Interviewer: The target is an AlpA family phage regulatory protein from Halieaceae, possibly just one domain of it. What are the two starting sequences, numbered sequentially along each chain?

Designer: Target: MKNIQNSHASPGKSSELPAFISIKQLQAMLGGKSRSTINRWRNDGHLPPPIQIGANTVVWPLEEILQWRDSLIHGGA
Starting binder, a nanobody: QVQLQESGGGLVQAGGSLRLSCAASGHTSRIRAMGWFRQAPGKEREFVGAIRWRDGSTSYADSVKDRFTISRDNAKNTVYLEMNNLKPEDTAVYYCAASRLIYKYLDRERFYNYWGQGTQVTVSS

Predicted complex (target, then binder):
């Protein structure tokens, strides 16, 4: 399995960074942005799409969020 | 509400070149990027390359880097895939896709909102 799996232990160090993050974690990463702001960004294409893991539960692959954040830092439009 | 139409596929000998086109029509104002994917028989569809609509920046899968070039004609909402030095392993159905994401790294299928029907490329040895 690739380095994005989050439920199986790997030998060596556990990462302090989860492979997938929740909307609460995403809000924290973005300085406490509201859920409505996050949802608007999802719908407008400003945010990488989440993965649905349950009926009302979505998560984001952390690597995609970090790449997206980096694109904003480097002068994304 | 966006339609993508690929063209330019066909049979070509190894070492040859081919140019694919993809025209976008319909409600194209939300398109921010376009990409190419391919699917060989019995394999999962894989990323080939993408171009951001606004600044023209491109990215490519390692397997095609330096052989394939993506370009666009903004006036026609059309992107091209120039394929050079083709190899038999490039044989696949090639799909054009369009994304509404304002995002630099567009190498996953789930980032794309609209898909073309595909065009066959066959590279004979």
The structures here are modelled and the outcomes computed from them, so every statement about binding is a prediction, not a measurement.

Interviewer: Take arginine in place of Ile102, in the binder's CDR3 loop. Does that mutation sacrifice predicted binding strength?

Designer: No, the predicted strength improves, and this variant becomes the parent. With Ile102, the model finds no convincing placement on the target. With Arg102, the side chain hydrogen-bonds to the backbone of the target's Asp44 and rests against Gly45 and His46, while the two backbones hydrogen-bond at Gly45. A long, polar side chain probably suits this exposed backbone better than a greasy one.

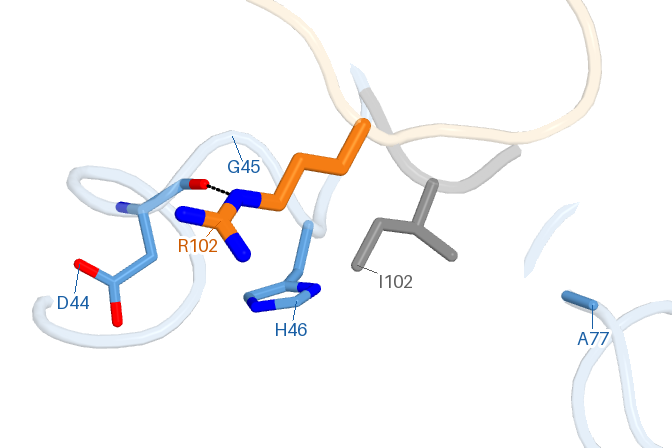
Arginine in place of Ile102, near the target's Asp44, Gly45, His46 and Ala77 (old side chain gray, new one orange, target residues blue). Here and below, any dashes link polar atoms that lie close in one sampled model; the text counts only contacts that most of the models share.

Interviewer: Now CDR2, with lysine in place of Arg52 and tryptophan in place of Arg54. Would that variant bind the target less well than the parent?

Designer: Yes, less well, by prediction, so the parent stays. In the parent, Arg54 lies against the target's Ala77, the end of its chain, and Arg52 only grazes it. In the variant, the model can't settle on a binding arrangement. Contacts this thin don't explain the drop, and the two mutations can't be separated.

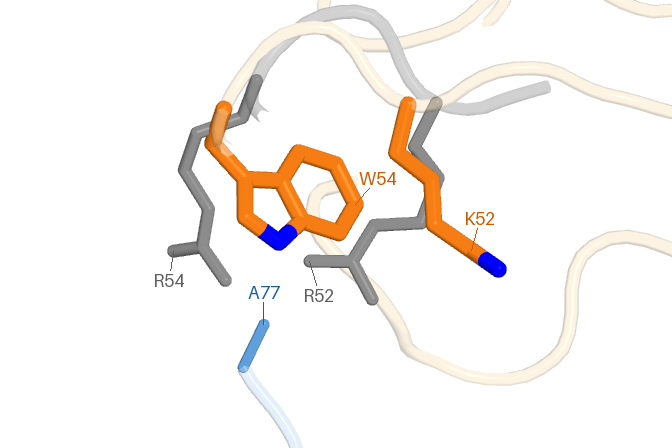
Lysine in place of Arg52 and tryptophan in place of Arg54, near the target's Ala77.

Interviewer: Next, isoleucine in place of Arg54 together with histidine in place of Arg108 in CDR3. Does this pair make the predicted association less stable?

Designer: Yes, it is expected to be less stable, and the parent is kept. Arg108 forms salt bridges with the target's Glu63 and Glu64 and lies along Glu64; Arg54 touches Ala77. None of this survives in a pose the model trusts. Histidine is shorter and mostly uncharged, so it may replace neither arginine's charge nor its reach, though Ile54 could share the blame.

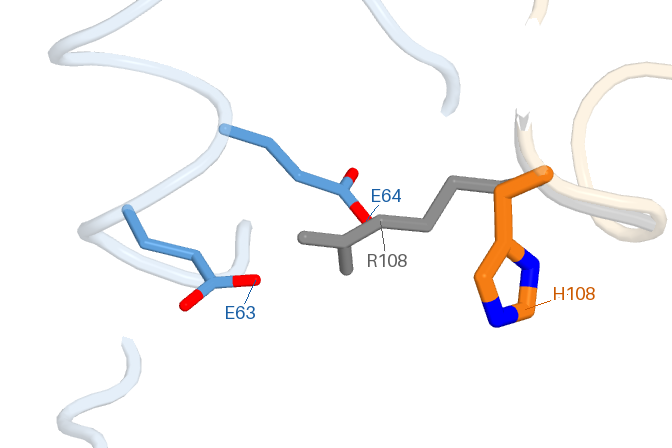
Histidine in place of Arg108, laid onto the parent's pose, near the target's Glu63 and Glu64.

Interviewer: Two tyrosines in CDR3 now: phenylalanine in place of Tyr103 and of Tyr105. Is predicted binding strength sacrificed?

Designer: No, it improves, and both mutations carry forward. Tyr103 sits against the target's Pro48 and Trp68, and its side chain hydrogen-bonds to the backbone of Glu64 and Trp68. Phe103 loses those bonds but keeps the packing. At 105, contact grows from Gln67 alone to Glu64, Gln67 and Trp68. Perhaps aromatic contact counts for more here than the hydroxyls, but the pair doesn't show which change helps.

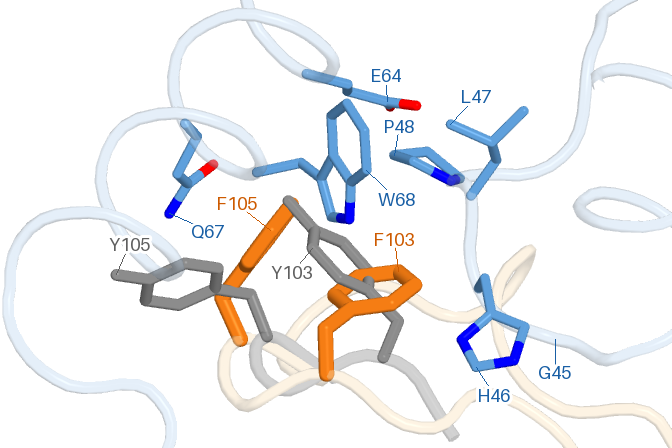
Phenylalanine in place of Tyr103 and Tyr105, near the target's Pro48, Glu64, Gln67 and Trp68.

Interviewer: What about isoleucine in place of Arg102 and arginine in place of Phe103? Would this variant bind less well than the parent?

Designer: Yes, far less well, according to the prediction, so it is dropped. Ile102 keeps the backbone pairing with the target's Gly45 but loses the bond to Asp44. Arg103 gives up Pro48 and Trp68 for hydrogen bonds to Gln67 and the backbone of Glu64. Elsewhere, the binder's Arg30 gains a salt bridge with Asp44, and Arg100 bonds to the backbone of Asn43, while Phe105 loses Gln67 and Trp68. The new polar contacts apparently don't repay the lost aromatic packing.

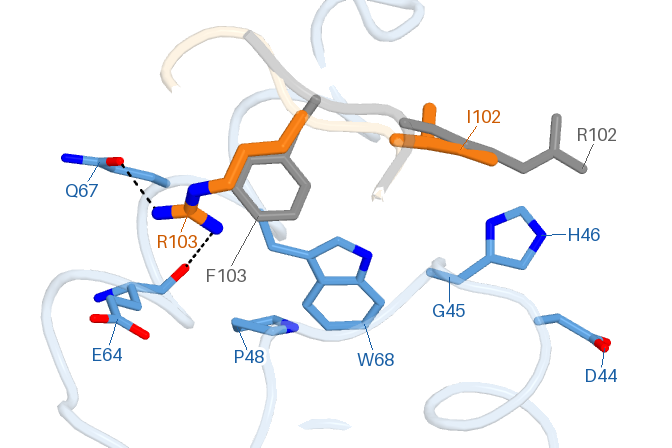
Isoleucine in place of Arg102 and arginine in place of Phe103, with the parent laid onto the new pose, near the target's Asp44, Gly45, Pro48, Gln67 and Trp68.

Interviewer: Further along CDR3, take valine in place of Arg110, on its own. Is the association predicted to be less stable?

Designer: Yes, much less stable in the model, and the parent stands. Arg110 does several jobs: a salt bridge with the target's Glu64, a side-chain hydrogen bond to the backbone of Pro49, and packing on Pro49 and Ile51. With Val110, the model has no dependable pose. Valine is short and uncharged, so it can't form that salt bridge, a likely reason for the fall.

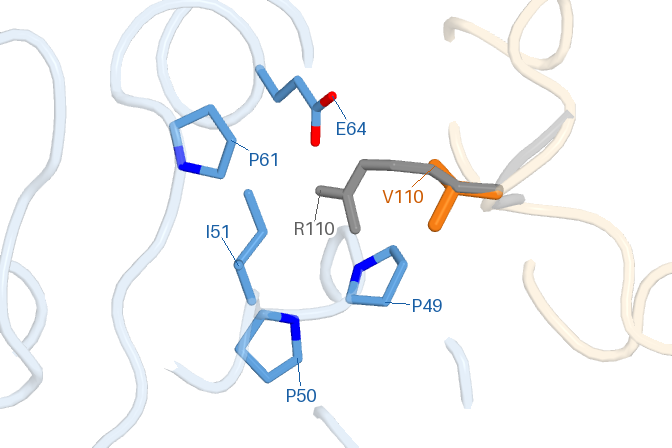
Valine in place of Arg110, laid onto the parent's pose, near the target's Pro49, Ile51, Pro61 and Glu64.

Interviewer: Back to 102, with asparagine in place of Arg102 as the only mutation. Does it sacrifice predicted strength?

Designer: Yes, some is sacrificed, and Arg102 remains. Asn102 keeps the backbone pairing with the target's Gly45 and still touches His46, but it loses the bond to the backbone of Asp44 and the packing on Gly45. Asparagine is polar but much shorter, so reach is the probable shortfall.

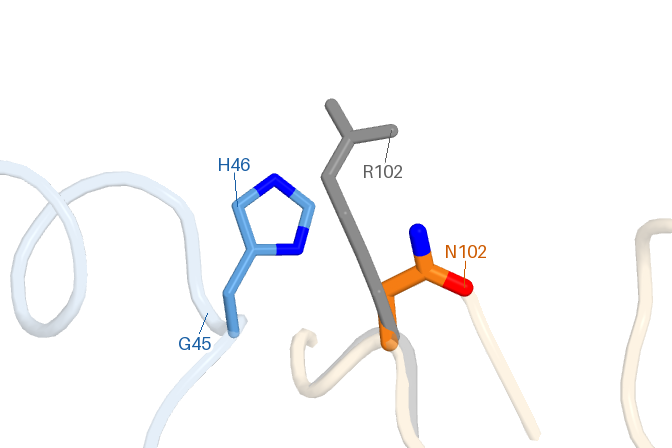
Asparagine in place of Arg102, with the parent laid onto the new pose, near the target's Gly45 and His46.

Interviewer: Now tyrosine in place of Arg54 in CDR2, plus tyrosine in place of Phe111 in CDR3. Would the variant bind less well than the parent?

Designer: No, about as well, by prediction. With no gain, the parent is retained. Tyr54 finds no lasting contact, where Arg54 had only a slight one with the target's Ala77. Tyr111 holds on to Pro49 and Glu64, adds Pro48, and hydrogen-bonds to Glu64. Meanwhile Arg102 loses its bond to the Asp44 backbone, Phe105 leaves Trp68, and Arg108 loses its salt bridge with Glu64. These gains and losses may roughly cancel.

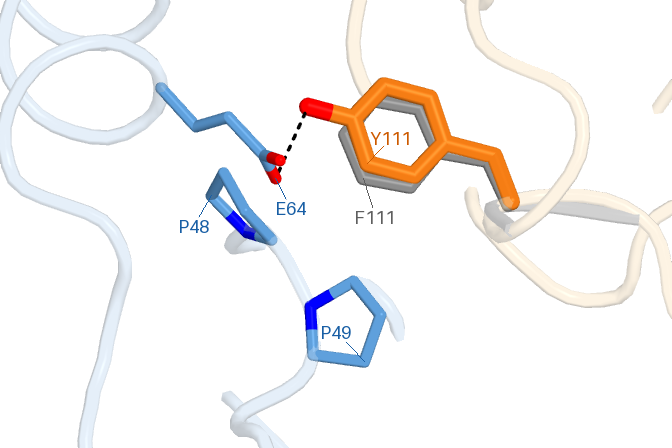
Tyrosine in place of Phe111, with the parent laid onto the new pose, near the target's Pro48, Pro49 and Glu64.

Interviewer: Try threonine in place of Asp55 in CDR2 with phenylalanine in place of Arg108 in CDR3. Does that make the predicted association less stable?

Designer: No, it is expected to become more stable, and this variant is the new parent. Residue 55 has no steady target contact before or after. Arg108 had salt bridges with the target's Glu63 and Glu64 and a hydrogen bond to Gln67; Phe108 instead packs across all three. Phe103 also reaches His46, Phe105 swaps Trp68 for Ser71, and Asp107 bonds to Gln67. A broad aromatic face may make up for the lost charge, but Thr55's share is unknown.

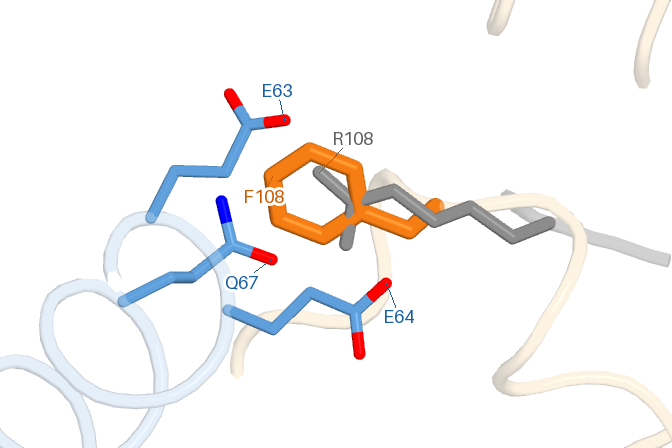
Phenylalanine in place of Arg108, near the target's Glu63, Glu64 and Gln67.

Interviewer: Next to it, serine in place of Phe105 and proline in place of Asp107. Is predicted binding strength sacrificed?

Designer: No, it improves again, and both mutations are kept. On contacts alone that is surprising. Phe105 packs on the target's Gln67, Asp70, Ser71 and His74, with a backbone hydrogen bond to Ser71; Ser105 has just one hydrogen bond, to Gln67. Asp107 bonds to Gln67 through both backbone and side chain, while Pro107 only packs on it. The binder also shifts its pose. The listed contacts don't account for the gain, nor does the pair show which mutation brings it.

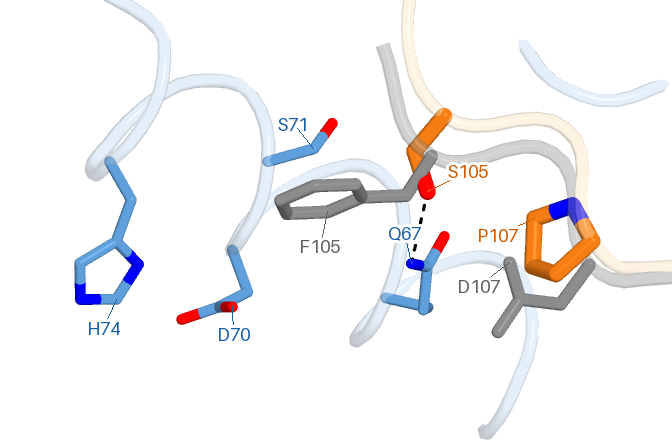
Serine in place of Phe105 and proline in place of Asp107, near the target's Gln67, Asp70, Ser71 and His74.

Interviewer: From this new parent, put lysine in place of Arg102 and leucine in place of Arg110. Would it bind less well?

Designer: Yes, far less well in the prediction, so neither is adopted. In the parent, Arg102 holds the backbone of the target's Asp44 and Gly45, and Arg110 holds Glu64 and the backbone of Pro49 while packing on Ile51 and Pro61. The variant has no pose worth trusting. Leucine can't pair with Glu64's charge, which fits the result with valine, but Lys102's effect stays hidden.

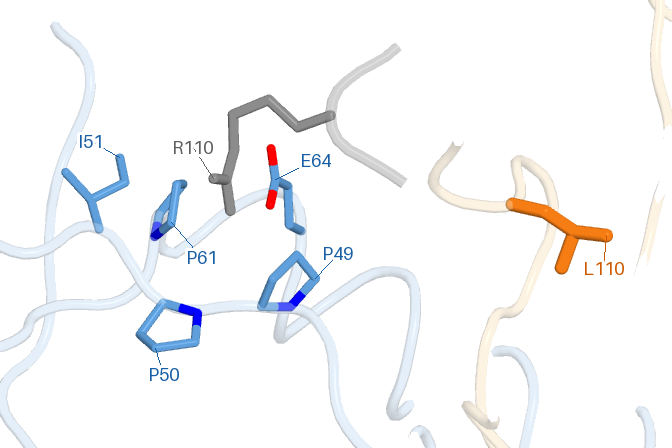
Leucine in place of Arg110, laid onto the parent's pose, near the target's Pro49, Ile51, Pro61 and Glu64.

Interviewer: Then tyrosine in place of Phe108 and threonine in place of Arg110. Is the association predicted to be less stable?

Designer: Yes, much less stable, and the parent holds. Phe108 packs on the target's Glu63, Glu64 and Gln67, beside Arg110's salt bridge with Glu64. In the variant, neither residue has a reliably modelled contact. Threonine, small and uncharged, can't replace that salt bridge. Whether Tyr108 does harm as well can't be read from this pair.

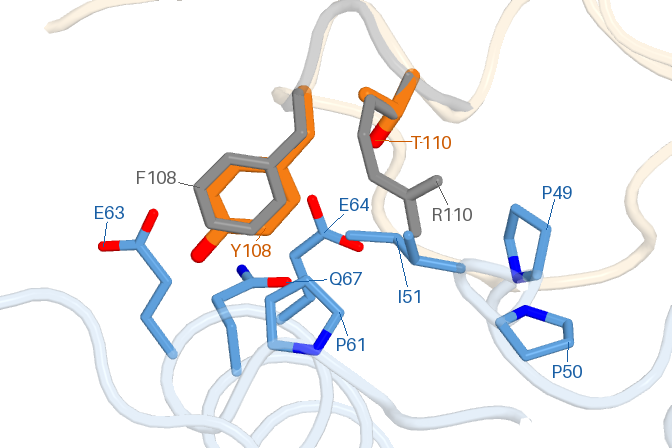
Tyrosine in place of Phe108 and threonine in place of Arg110, laid onto the parent's pose, near the target's Pro49, Ile51, Glu63, Glu64 and Gln67.

Interviewer: Consider two hydrophobic swaps: methionine in place of Leu101 and leucine in place of Phe103. Do they sacrifice predicted strength?

Designer: Yes, a great deal of it, and both are discarded. Leu101 moves from the target's Gly45 and Pro49 to Pro48 when it becomes methionine. Phe103 spans His46, Leu47, Pro48 and Trp68; Leu103 touches Trp68, Ser71 and Leu72. The pose shifts, and Arg102 loses its bonds to Asp44 and Gly45, though Arg110 now packs on Glu64 and Phe111 on Gln67. Greasiness alone seems insufficient here; shape probably matters too.

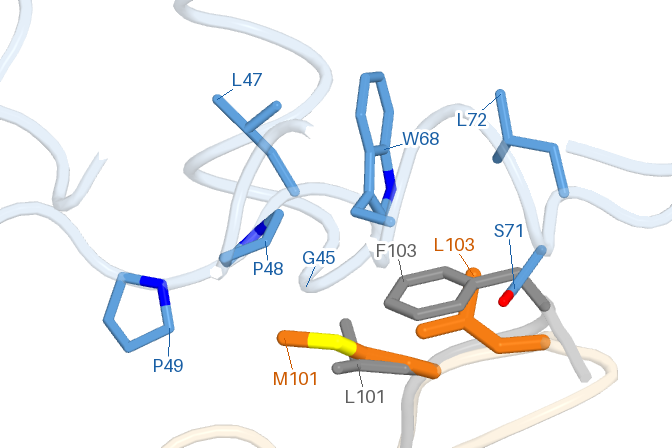
Methionine in place of Leu101 and leucine in place of Phe103, with the parent laid onto the new pose, near the target's Gly45, Pro48, Pro49, Trp68 and Leu72.

Interviewer: What of tyrosine in place of Arg110, alone? Would that variant bind less well than the parent?

Designer: Yes, far less well, by prediction, and Arg110 stays. Its salt bridge with the target's Glu64, its bond to the Pro49 backbone and its packing on Ile51 and Pro61 have no confident replacement in the model. Tyrosine is large and can hydrogen-bond, but it lacks the positive charge, which is the likely problem.

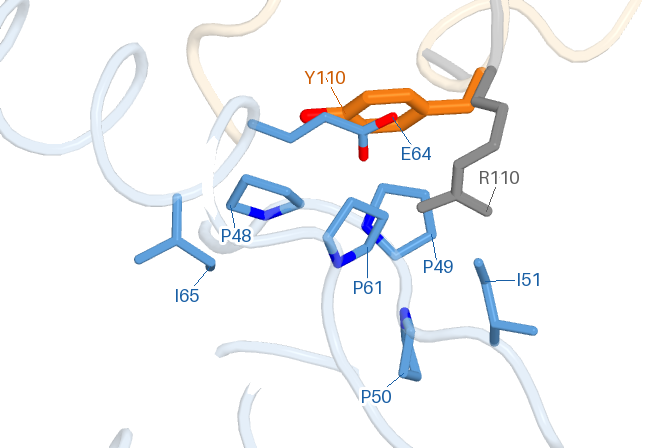
Tyrosine in place of Arg110, laid onto the parent's pose, near the target's Pro49, Ile51, Pro61 and Glu64.

Interviewer: Now serine in place of Arg102 and glutamate in place of Phe111. Does the predicted association become less stable?

Designer: Yes, much less stable, so the parent is unchanged. Arg102 gives up its hold on the target's Asp44, Gly45 and His46, and Phe111 its packing on Pro48, Pro49 and Glu64, with no credible pose in return. Glutamate would bring a negative charge close to Glu64, where repulsion is likely. Serine's part can't be separated.

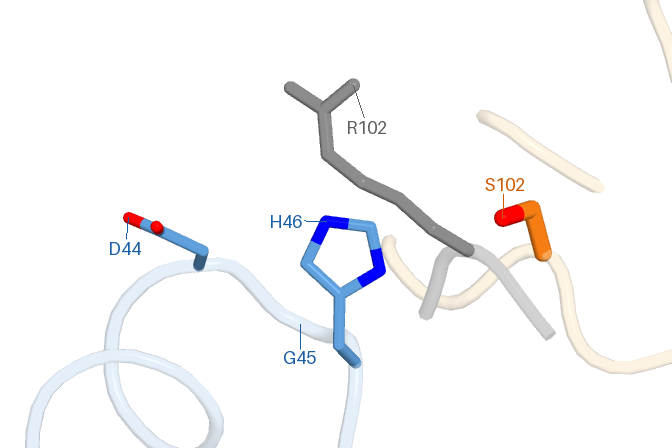
Serine in place of Arg102, laid onto the parent's pose, near the target's Asp44, Gly45 and His46.

Interviewer: Take isoleucine in place of Phe103 and threonine in place of Pro107. Is predicted strength sacrificed?

Designer: Yes, heavily, and the parent remains. Ile103 keeps only the target's Trp68, losing His46, Leu47 and Pro48. Thr107 has no steady contact, whereas Pro107 packs on Gln67. Isoleucine lacks the broad, flat ring of phenylalanine, which may explain the narrower contact, though the threonine may contribute to the loss.

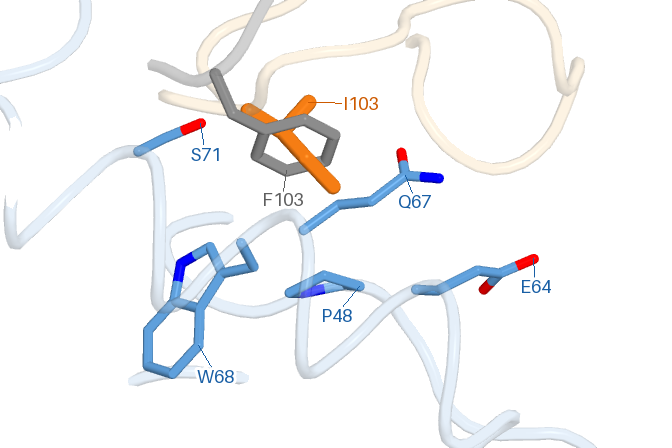
Isoleucine in place of Phe103, with the parent laid onto the new pose, near the target's Pro48, Glu64, Gln67 and Trp68.

Interviewer: How about glycine in place of Leu101 and arginine in place of Phe103? Would it bind less well than the parent?

Designer: Yes, far less well, the model predicts, and it goes no further. Leu101's packing on the target's Gly45 and Pro49 and Phe103's on His46, Leu47, Pro48 and Trp68 both vanish, without a believable new arrangement. Glycine has no side chain to pack, and arginine puts a charge where a ring sat. Either could be responsible.

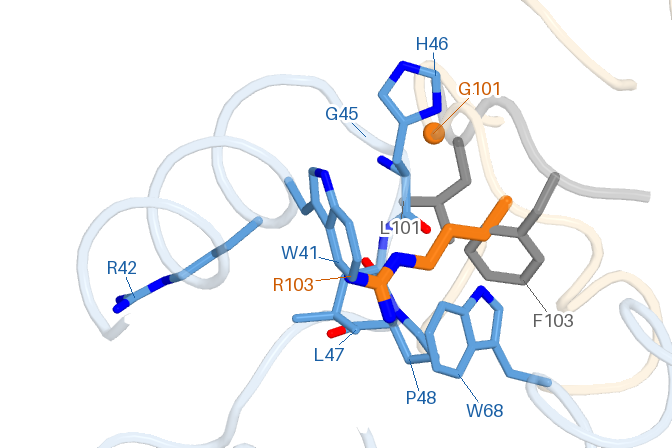
Glycine in place of Leu101 and arginine in place of Phe103, laid onto the parent's pose, near the target's Gly45, His46, Pro48 and Trp68.

Interviewer: A milder-looking pair: valine in place of Leu101 and leucine in place of Phe108. Is the association predicted to be less stable?

Designer: Yes, much less stable, and the parent is kept. Leu101 touches the target's Gly45 and Pro49, and Phe108 covers Glu63, Glu64 and Gln67; the variant has no trustworthy pose showing either contact. Both replacements are hydrophobic but smaller, so lost reach is a plausible cause, without saying at which position.

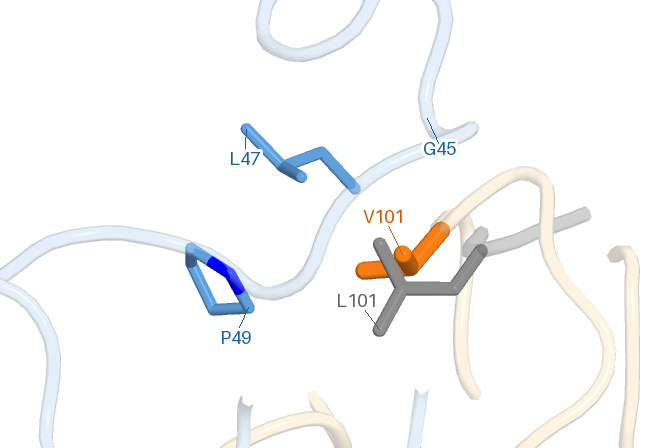
Valine in place of Leu101, laid onto the parent's pose, near the target's Gly45, Leu47 and Pro49.

Interviewer: And asparagine in place of Phe103 with tyrosine in place of Phe111? Does this sacrifice predicted strength?

Designer: Yes, a large amount, so the parent stands. Asn103 keeps only the target's Trp68. Tyr111 gains a hydrogen bond to Glu64 but leaves Pro48. The pose shifts: Arg52 and Arg100 pick up contacts with Ala77 and the Asp44 backbone, while Leu101 leaves Gly45 and Arg102 loses its bonds to Asp44 and Gly45. Small, polar asparagine is a poor stand-in for an aromatic ring, and may be the main fault.

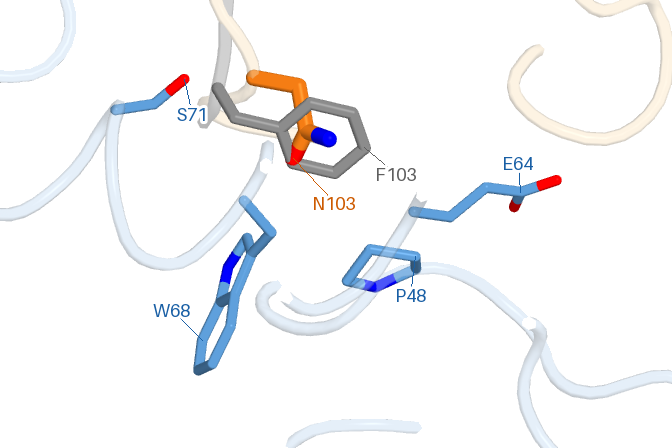
Asparagine in place of Phe103, with the parent laid onto the new pose, near the target's Pro48, Glu64, Trp68 and Ser71.

Interviewer: So which design is the overall best?

Designer: The one with serine at 105 and proline at 107. It also carries Arg102, Phe103, Thr55 and Phe108. It is predicted to bind far better than the starting design, with moderate confidence in its modelled interface.
Best design: QVQLQESGGGLVQAGGSLRLSCAASGHTSRIRAMGWFRQAPGKEREFVGAIRWRTGSTSYADSVKDRFTISRDNAKNTVYLEMNNLKPEDTAVYYCAASRLRFKSLPFERFYNYWGQGTQVTVSS

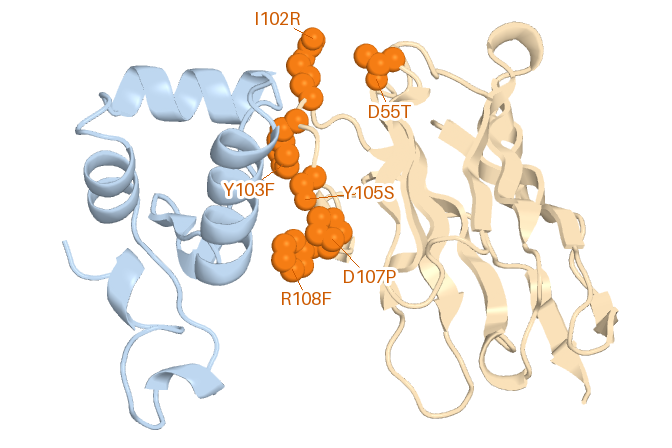
The whole complex, with the target in pale blue, the binder in pale orange, and the side chains that differ from the start as orange spheres.

Interviewer: What does this target want from a binder?

Designer: The predictions favor a CDR3 that mixes aromatic packing with two well-placed arginines. The clearest case is 110: arginine reaches the target's Glu64 and the Pro49 backbone, and valine or tyrosine alone is predicted to be far worse. Leucine and threonine also fail there, in pairs. At 102, arginine beats isoleucine and asparagine in single swaps, so a long side chain that can bond to the Asp44 backbone is favored.

At 103, phenylalanine suits the patch formed by His46, Leu47, Pro48 and Trp68. Arginine, leucine, isoleucine and asparagine all come out far worse, though always alongside another mutation. At 108, phenylalanine over Glu63, Glu64 and Gln67 is favored, with similar doubt about histidine, tyrosine and leucine. Leu101 looks worth keeping against Gly45 and Pro49, since methionine, valine and glycine appear only in failing pairs.

At 111, an aromatic residue fits beside Pro48, Pro49 and Glu64. Tyrosine is tolerated in one pair, while glutamate appears in a failing one and risks repulsion. Serine at 105 and proline at 107 are favored together, for reasons the contacts leave open. In CDR2, none of the changes at Arg54 brings a predicted gain, and its contact with Ala77 is slight.

What to avoid, then, is removing the charge at 110, shortening 102, or trading the ring at 103 for something smaller or polar.